# Antibody Fv mutants against proteasome assembly chaperone 3

The target was proteasome assembly chaperone 3 from Mucorales: MASTDEQVQFPLTNKQAACDIDGVHTEVLVTGFADKIFIVVTQFGRIGSLIRTTVDIAPHLATNPSSVPTTSQFLFGESSGPQSDLYMLYASSIAQAVAAMNPHEKRPILLGIALKPLDEMAEQRKVFNKVIDKVMACPVW

The starting Fv, numbered sequentially along its heavy chain (HC) and light chain (LC), was: VH: QITLKESGPTLVKPTQTLTLTCTFSGFSVDDLDVAVSWIRQPPGKALEWLALIISNGLTINNPSLKSRLTVTKDTSKNQVVLTMTNMDPVDTATYYCARRIIGQIKTYWGQGTLVTVSS VL: DIQMTQSPSSLSTSVGDRVTITCRASQGIKKYLAWYQQKPGKAPKLLIYEASKLASGVASRFSGSGSGTDFTFTISSLQPEDVATYFCQQFNLFSMTFGQGTKLEIK

Predicted complex (target, then binder):
Amino acid sequence: MASTDEQVQFPLTNKQAACDIDGVHTEVLVTGFADKIFIVVTQFGRIGSLIRTTVDIAPHLATNPSSVPTTSQFLFGESSGPQSDLYMLYASSIAQAVAAMNPHEKRPILLGIALKPLDEMAEQRKVFNKVIDKVMACPVW
Amino acid sequence: QITLKESGPTLVKPTQTLTLTCTFSGFSVDDLDVAVSWIRQPPGKALEWLALIISNGLTINNPSLKSRLTVTKDTSKNQVVLTMTNMDPVDTATYYCARRIIGQIKTYWGQGTLVTVSS
Amino acid sequence: DIQMTQSPSSLSTSVGDRVTITCRASQGIKKYLAWYQQKPGKAPKLLIYEASKLASGVASRFSGSGSGTDFTFTISSLQPEDVATYFCQQFNLFSMTFGQGTKLEIK
Repeated sequence: MASTDEQVQFPLTNKQAACDIDGVHTEVLVTGFADKIFIVVTQFGRIGSLIRTTVDIAPHLATNPSSVPTTSQFLFGESSGPQSDLYMLYASSIAQAVAAMNPHEKRPILLGIALKPLDEMAEQRKVFNKVIDKVMACPVW
Repeated sequence: QITLKESGPTLVKPTQTLTLTCTFSGFSVDDLDVAVSWIRQPPGKALEWLALIISNGLTINNPSLKSRLTVTKDTSKNQVVLTMTNMDPVDTATYYCARRIIGQIKTYWGQGTLVTVSS
Repeated sequence: DIQMTQSPSSLSTSVGDRVTITCRASQGIKKYLAWYQQKPGKAPKLLIYEASKLASGVASRFSGSGSGTDFTFTISSLQPEDVATYFCQQFNLFSMTFGQGTKLEIK
């Protein structure tokens, strides 16, 4: 029968996905820690920029959890230019999507992100939607 | 065709609150990667960025002015509203709204509206 | 904060002359710099984006170059309608930073 010993577990829940977006190999890794959620989205096999995002209001108290105010800060990597602003949009949008799915999720989100820069708005929007969908298909919240 | 039009009072007394509205056509304020900024230019001086609001409702204010500024979005009217409290004569400027796609550098400007702050 | 230092602050020259204006960023900004033309009482008009790309409908006598911290804007042959203030602009994490401008006049 099952042992009465409890193992100390590192409470890591790992989920991952990969896809091609317009011919570019894209990897998503989502890891749940006790005190944070770590997400990697990469088209280059590396973390790139790292952004920490918290929600400013407990989502279950917000009128609309999907639009809760967030606070984001670059921890390292490139933090200037239009690509870095786009990474901040990813970070805030992921945090809002998580809050909508679980309004009681309190952990900050650490996003490591490295995506191919795109000059065209339509392609940029397509990639954005596909990446968000892949991240949200790997819930640890 | 993308257009932005600022509207609001042209004369404000010191200590009053300024409310300016930017009305858009040719895009929605809720379009995925849209950022709308407010920028001002005192007569004969450099442009100064005031604040922005992005498509998901997040706002960022210039730290030197942040306690005075509120930016909100009205999706039903396709508008962004700037509120600036405790106006002073040094706040006399032409106020612009501007739209940018996040991830891009190209910016579309409104025509601007001159706001004079005086007794 | 990234500071933009623009030079010169004013310039008076003749029709047909080559005009050069520079901007220096306090930190590297790669190619993420724009150049604007502003006439009195008008909104800024974008001329150059990404340091060197000509905006739609802008005359080919306008050009830009540079990357990193040092950027140059050039009018190859000054025309009377080019009398305006010119300034550079970059942005950092959604904020915008502007050069102080160069007033361009014809002698």

All structures and binding effects were predictions from modelled interfaces, not measurements.

## LC F91R

The LC F91R mutant came out behind the starting design in the prediction. The mutation replaced an aromatic ring in CDR-L3 with a long, positively charged side chain. Neither Fv could be placed reliably on the target, so no contact explained the difference. The starting design remained the parent sequence.

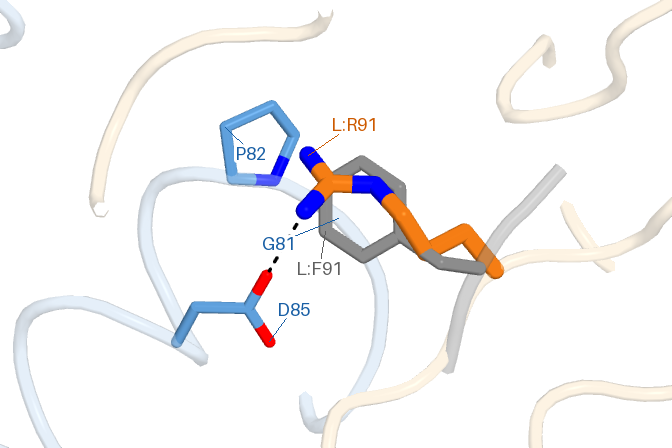
LC F91R, with the old side chain in gray, the new one in orange, and target G81, P82 and D85 in blue. Only one of the repeated predictions is pictured each time, with dashes for its possible hydrogen bonds; the text goes by what most predictions agree on, which may be fewer bonds.

## HC N56D

HC N56D, in CDR-H2, fell behind the parent sequence and was dropped. Aspartate kept the size of asparagine but added a negative charge and removed the side chain's hydrogen-bond donor. With both poses uncertain, the loss could not be tied to either change.

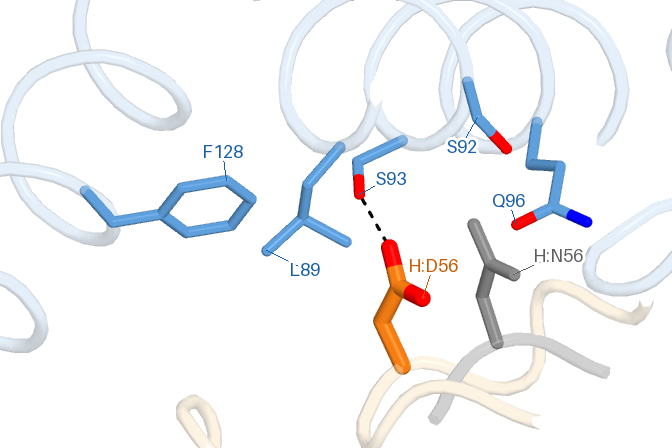
HC N56D with target L89, S92, S93, Q96 and F128.

## HC I102H

The prediction put HC I102H behind the parent sequence, which was retained. A branched hydrophobic side chain in CDR-H3 gave way to a more polar ring. Nonpolar character may have mattered here, but neither model offered dependable contacts to support that inference.

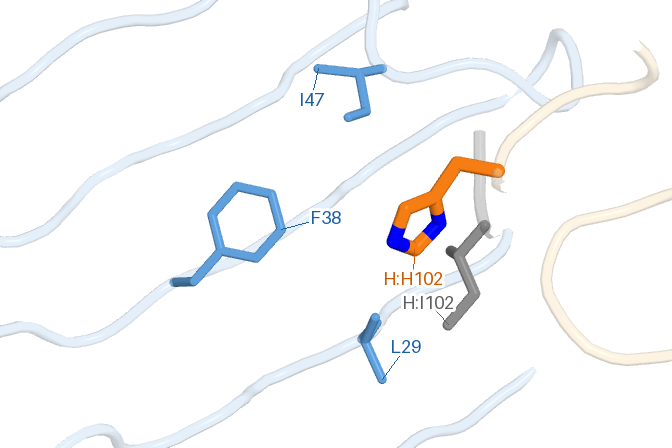
HC I102H, with the parent Fv laid onto the mutant's pose, beside target L29, F38 and I47.

## HC G103A

With HC G103A, the Fv came out behind, and the parent sequence stayed in place. The added methyl group would be expected to restrict the CDR-H3 backbone and take up space that glycine left free. Both explanations were tentative, since neither Fv had a well-defined pose.

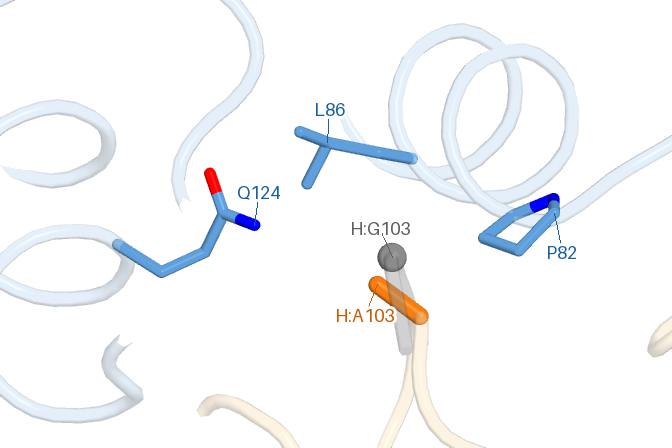
HC G103A with target P82, L86 and Q124.

## LC Y32V

LC Y32V finished behind the parent sequence in the prediction and was not kept. Valine removed an aromatic surface and a hydroxyl group from CDR-L1. Placement on the target was unreliable before and after, leaving the cause open.

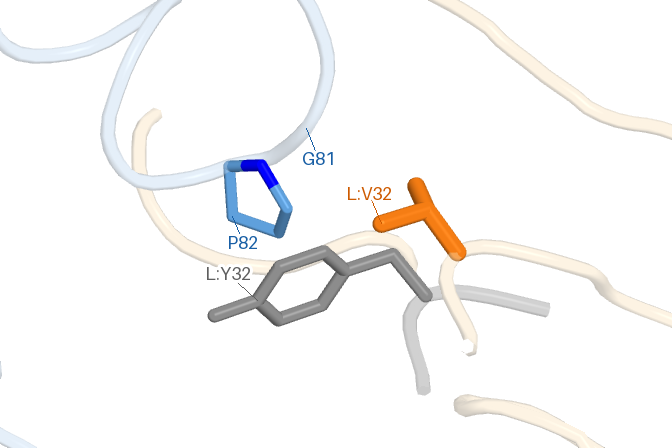
LC Y32V beside target G81 and P82.

## LC F91T

The LC F91T mutant also came out behind, and the parent sequence was unchanged. Small, polar threonine thus joined large, charged arginine in ranking below phenylalanine at this CDR-L3 position. That suggested a preference for the ring, although no trustworthy pose showed why.

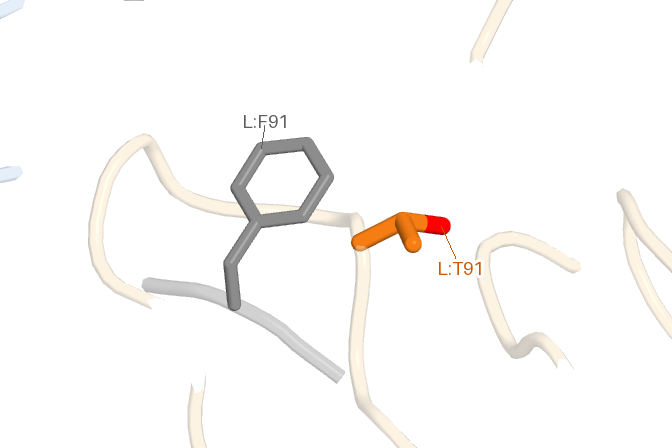
LC F91T, with the parent Fv laid onto the mutant's pose and no target residue near enough to draw.

## HC D33L

HC D33L came out far ahead in the prediction and became the parent sequence. Whereas the aspartate version had no settled pose, leucine at this CDR-H1 position packed against target L89, Q124, R125 and F128, all in helices. Target L89 and F128, together with the aliphatic portions of the other side chains, offered a largely nonpolar surface. Leucine probably suited it because it could be buried without the cost of stripping water from a carboxylate.

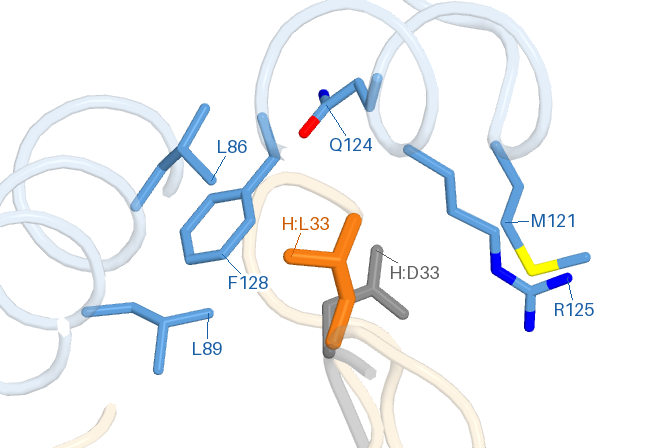
HC D33L among target L86, L89, M121, Q124, R125 and F128.

## HC G103D

Adding HC G103D left the Fv far behind the new parent sequence, and the mutation was discarded. The glycine backbone had formed a hydrogen bond with target Q124, while the mutant could no longer be placed with confidence. Since alanine had also lost ground in the starting background, this part of CDR-H3 probably needed the small size or backbone freedom of glycine. The charge may have added a further penalty.

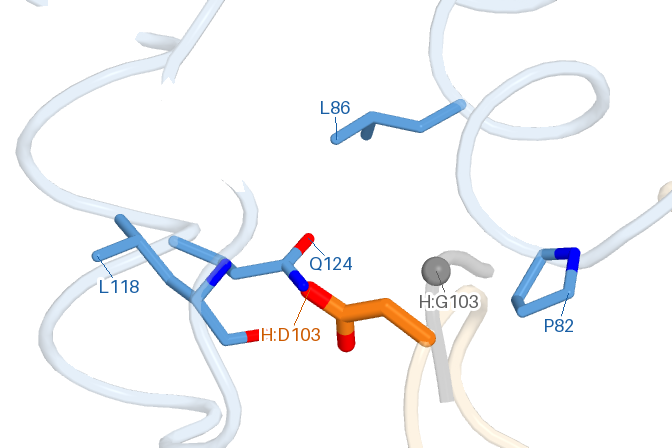
HC G103D, with the mutant laid onto the parent's pose, beside target P82, L86, L118 and Q124.

## HC L32W

The HC L32W mutant came out far behind in the prediction and was set aside. In the parent sequence, this CDR-H1 leucine lay against target R125 and F128, and its backbone was hydrogen-bonded to target R125. With tryptophan, the pose became uncertain. The bulky indole plausibly kept the loop from approaching the helix closely enough to preserve those contacts.

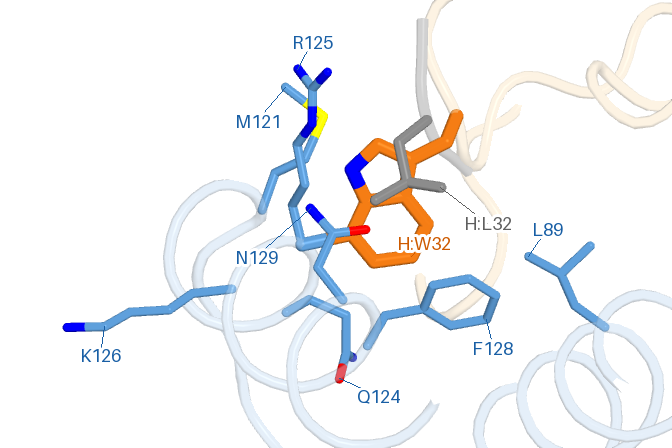
HC L32W with target residues including L89, Q124, R125, F128 and N129.

## HC I60A

HC I60A moved the Fv ahead in the prediction and joined HC D33L in the parent sequence. Neither isoleucine nor alanine at this CDR-H2 position made a consistent target contact, but nearby HC L58 gained packing against target P69. The benefit therefore appeared indirect, perhaps because the smaller side chain allowed the loop to shift.

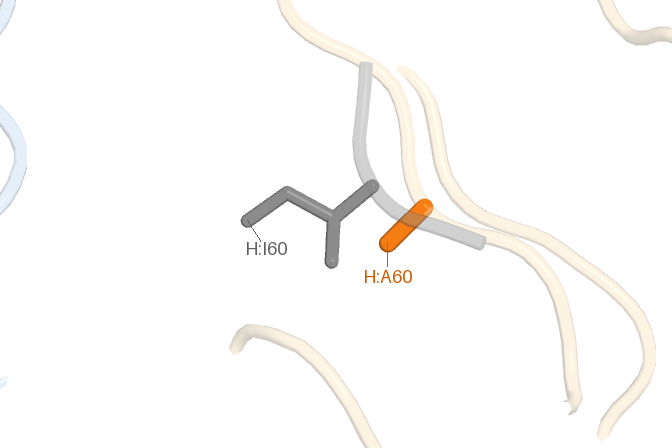
HC I60A, with no target residue within drawing distance.

## HC I54A

The prediction placed HC I54A ahead, and it was carried into the parent sequence. Both the old and new CDR-H2 side chains only grazed target L89, but contacts changed elsewhere. HC N56 gained a hydrogen bond to target Q96, HC L33 reached target L86, and LC I29 met target S80. Packing was lost between HC N56 and target L89, HC L58 and target P69, and HC I105 and target P82. Removing bulk seemed to let the Fv settle more favorably, although no single contact could be credited.

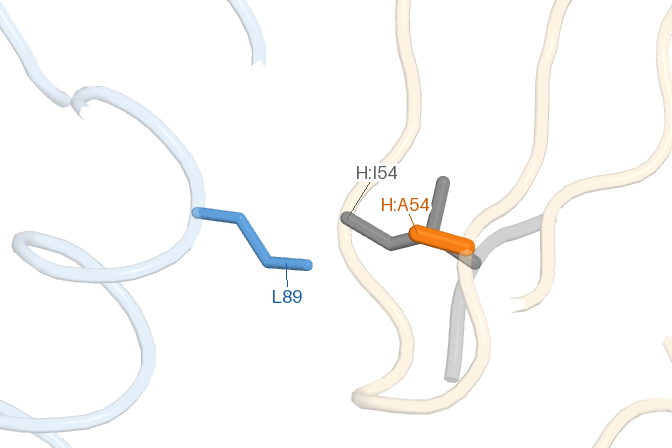
HC I54A beside target L89.

## HC N56F

HC N56F came out far behind the parent sequence, so asparagine was retained. Its side chain had formed hydrogen bonds with target S92, S93 and Q96. Phenylalanine instead rested against target L89, S92, S93 and F128, with only backbone hydrogen bonds to target S92 and Q96.

CDR-H1 was also affected: HC L32 lost its backbone bond to target R125, and HC L33 lost target L86 and F128. In exchange, HC D31 formed a salt bridge with target R125, HC L33 contacted target M121, and HC L58 contacted target L89. These gains apparently did not make up for the amide's hydrogen bonds and the original CDR-H1 fit.

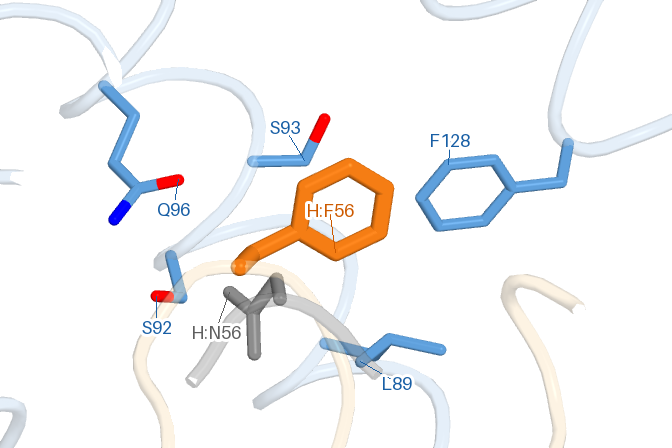
HC N56F with target L89, S92, S93, Q96 and F128.

## LC L93A

LC L93A came out about level in the prediction, and the parent sequence kept its leucine. That CDR-L3 residue had packed against target F74, S79 and M88 and made a backbone hydrogen bond to target D85. Alanine merely brushed target S79 and D85, and LC I29 lost its contact with target S80. The contacts did not explain why these losses cost so little.

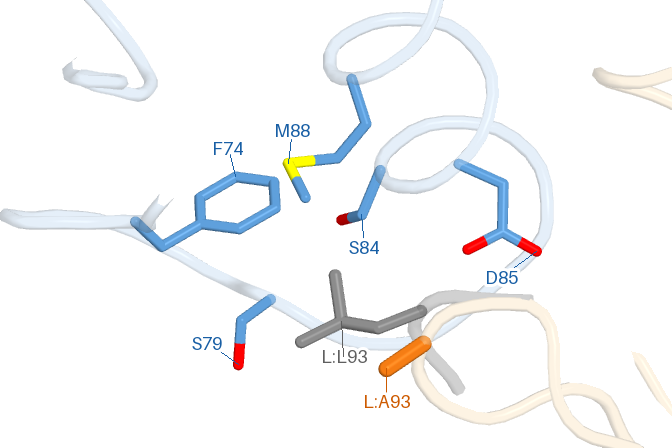
LC L93A with target F74, S79, S84, D85 and M88.

## HC N56Q

With HC N56Q, the Fv fell far behind in the prediction, and the parent sequence stood. Glutamine preserved the amide but lost the side-chain hydrogen bonds to target S92, S93 and Q96. It lay against target L89 and bonded to target S92 and Q96 only through its backbone.

CDR-H1 lost the same contacts as with phenylalanine. It again gained the HC D31 salt bridge to target R125 and HC L33 packing against target M121, while HC L32 reached target L89. The extra methylene probably put the amide out of register. Together with aspartate and phenylalanine, this suggested that the position needed both the length and the neutral amide of asparagine.

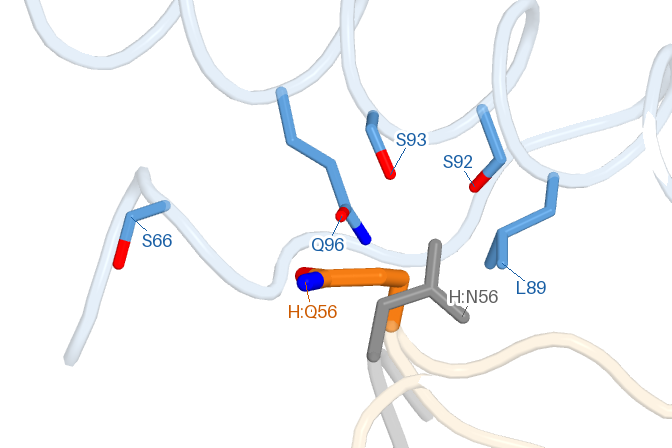
HC N56Q with target S66, L89, S92, S93 and Q96.

## Final sequence and predicted preferences

The best design combined HC D33L, I54A and I60A. It came out far ahead of the start and had a confidently modelled interface.

Its sequence was: VH: QITLKESGPTLVKPTQTLTLTCTFSGFSVDDLLVAVSWIRQPPGKALEWLALIASNGLTANNPSLKSRLTVTKDTSKNQVVLTMTNMDPVDTATYYCARRIIGQIKTYWGQGTLVTVSS VL: DIQMTQSPSSLSTSVGDRVTITCRASQGIKKYLAWYQQKPGKAPKLLIYEASKLASGVASRFSGSGSGTDFTFTISSLQPEDVATYFCQQFNLFSMTFGQGTKLEIK

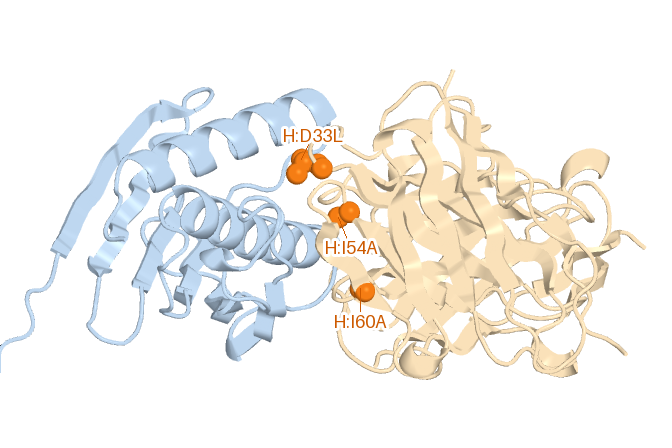
The whole final complex, with the target in pale blue, the Fv in pale orange, and side chains that differ from the start as orange spheres.

The predictions favored medium-sized hydrophobic side chains against the helical surface formed by target L86, Q124, R125 and F128. HC L32 and L33 filled this role, whereas tryptophan at HC 32 and aspartate at HC 33 were strongly disfavored. The polar patch of target S92, S93 and Q96 was best matched by the short amide of HC N56, with charged, longer and aromatic replacements all behind. Nearby, alanine was preferred to isoleucine at HC 54 and 60, despite little or no direct contact.

In CDR-H3, the predictions favored glycine at HC 103, its backbone bonded to target Q124, and isoleucine over histidine at HC 102, which lay against target D85, L86 and L89 in the final model. HC R100 formed a salt bridge with target D85, and HC Q104 bonded to the backbone of target D119 and E120, but neither was varied.

On the light chain, aromatic LC Y32 and F91 together covered target G81 and P82, while LC 93 tolerated alanine. The predictions favored keeping both rings and avoiding the small or charged replacements tried, although those comparisons, like that at HC 102, came from a background with an uncertain pose.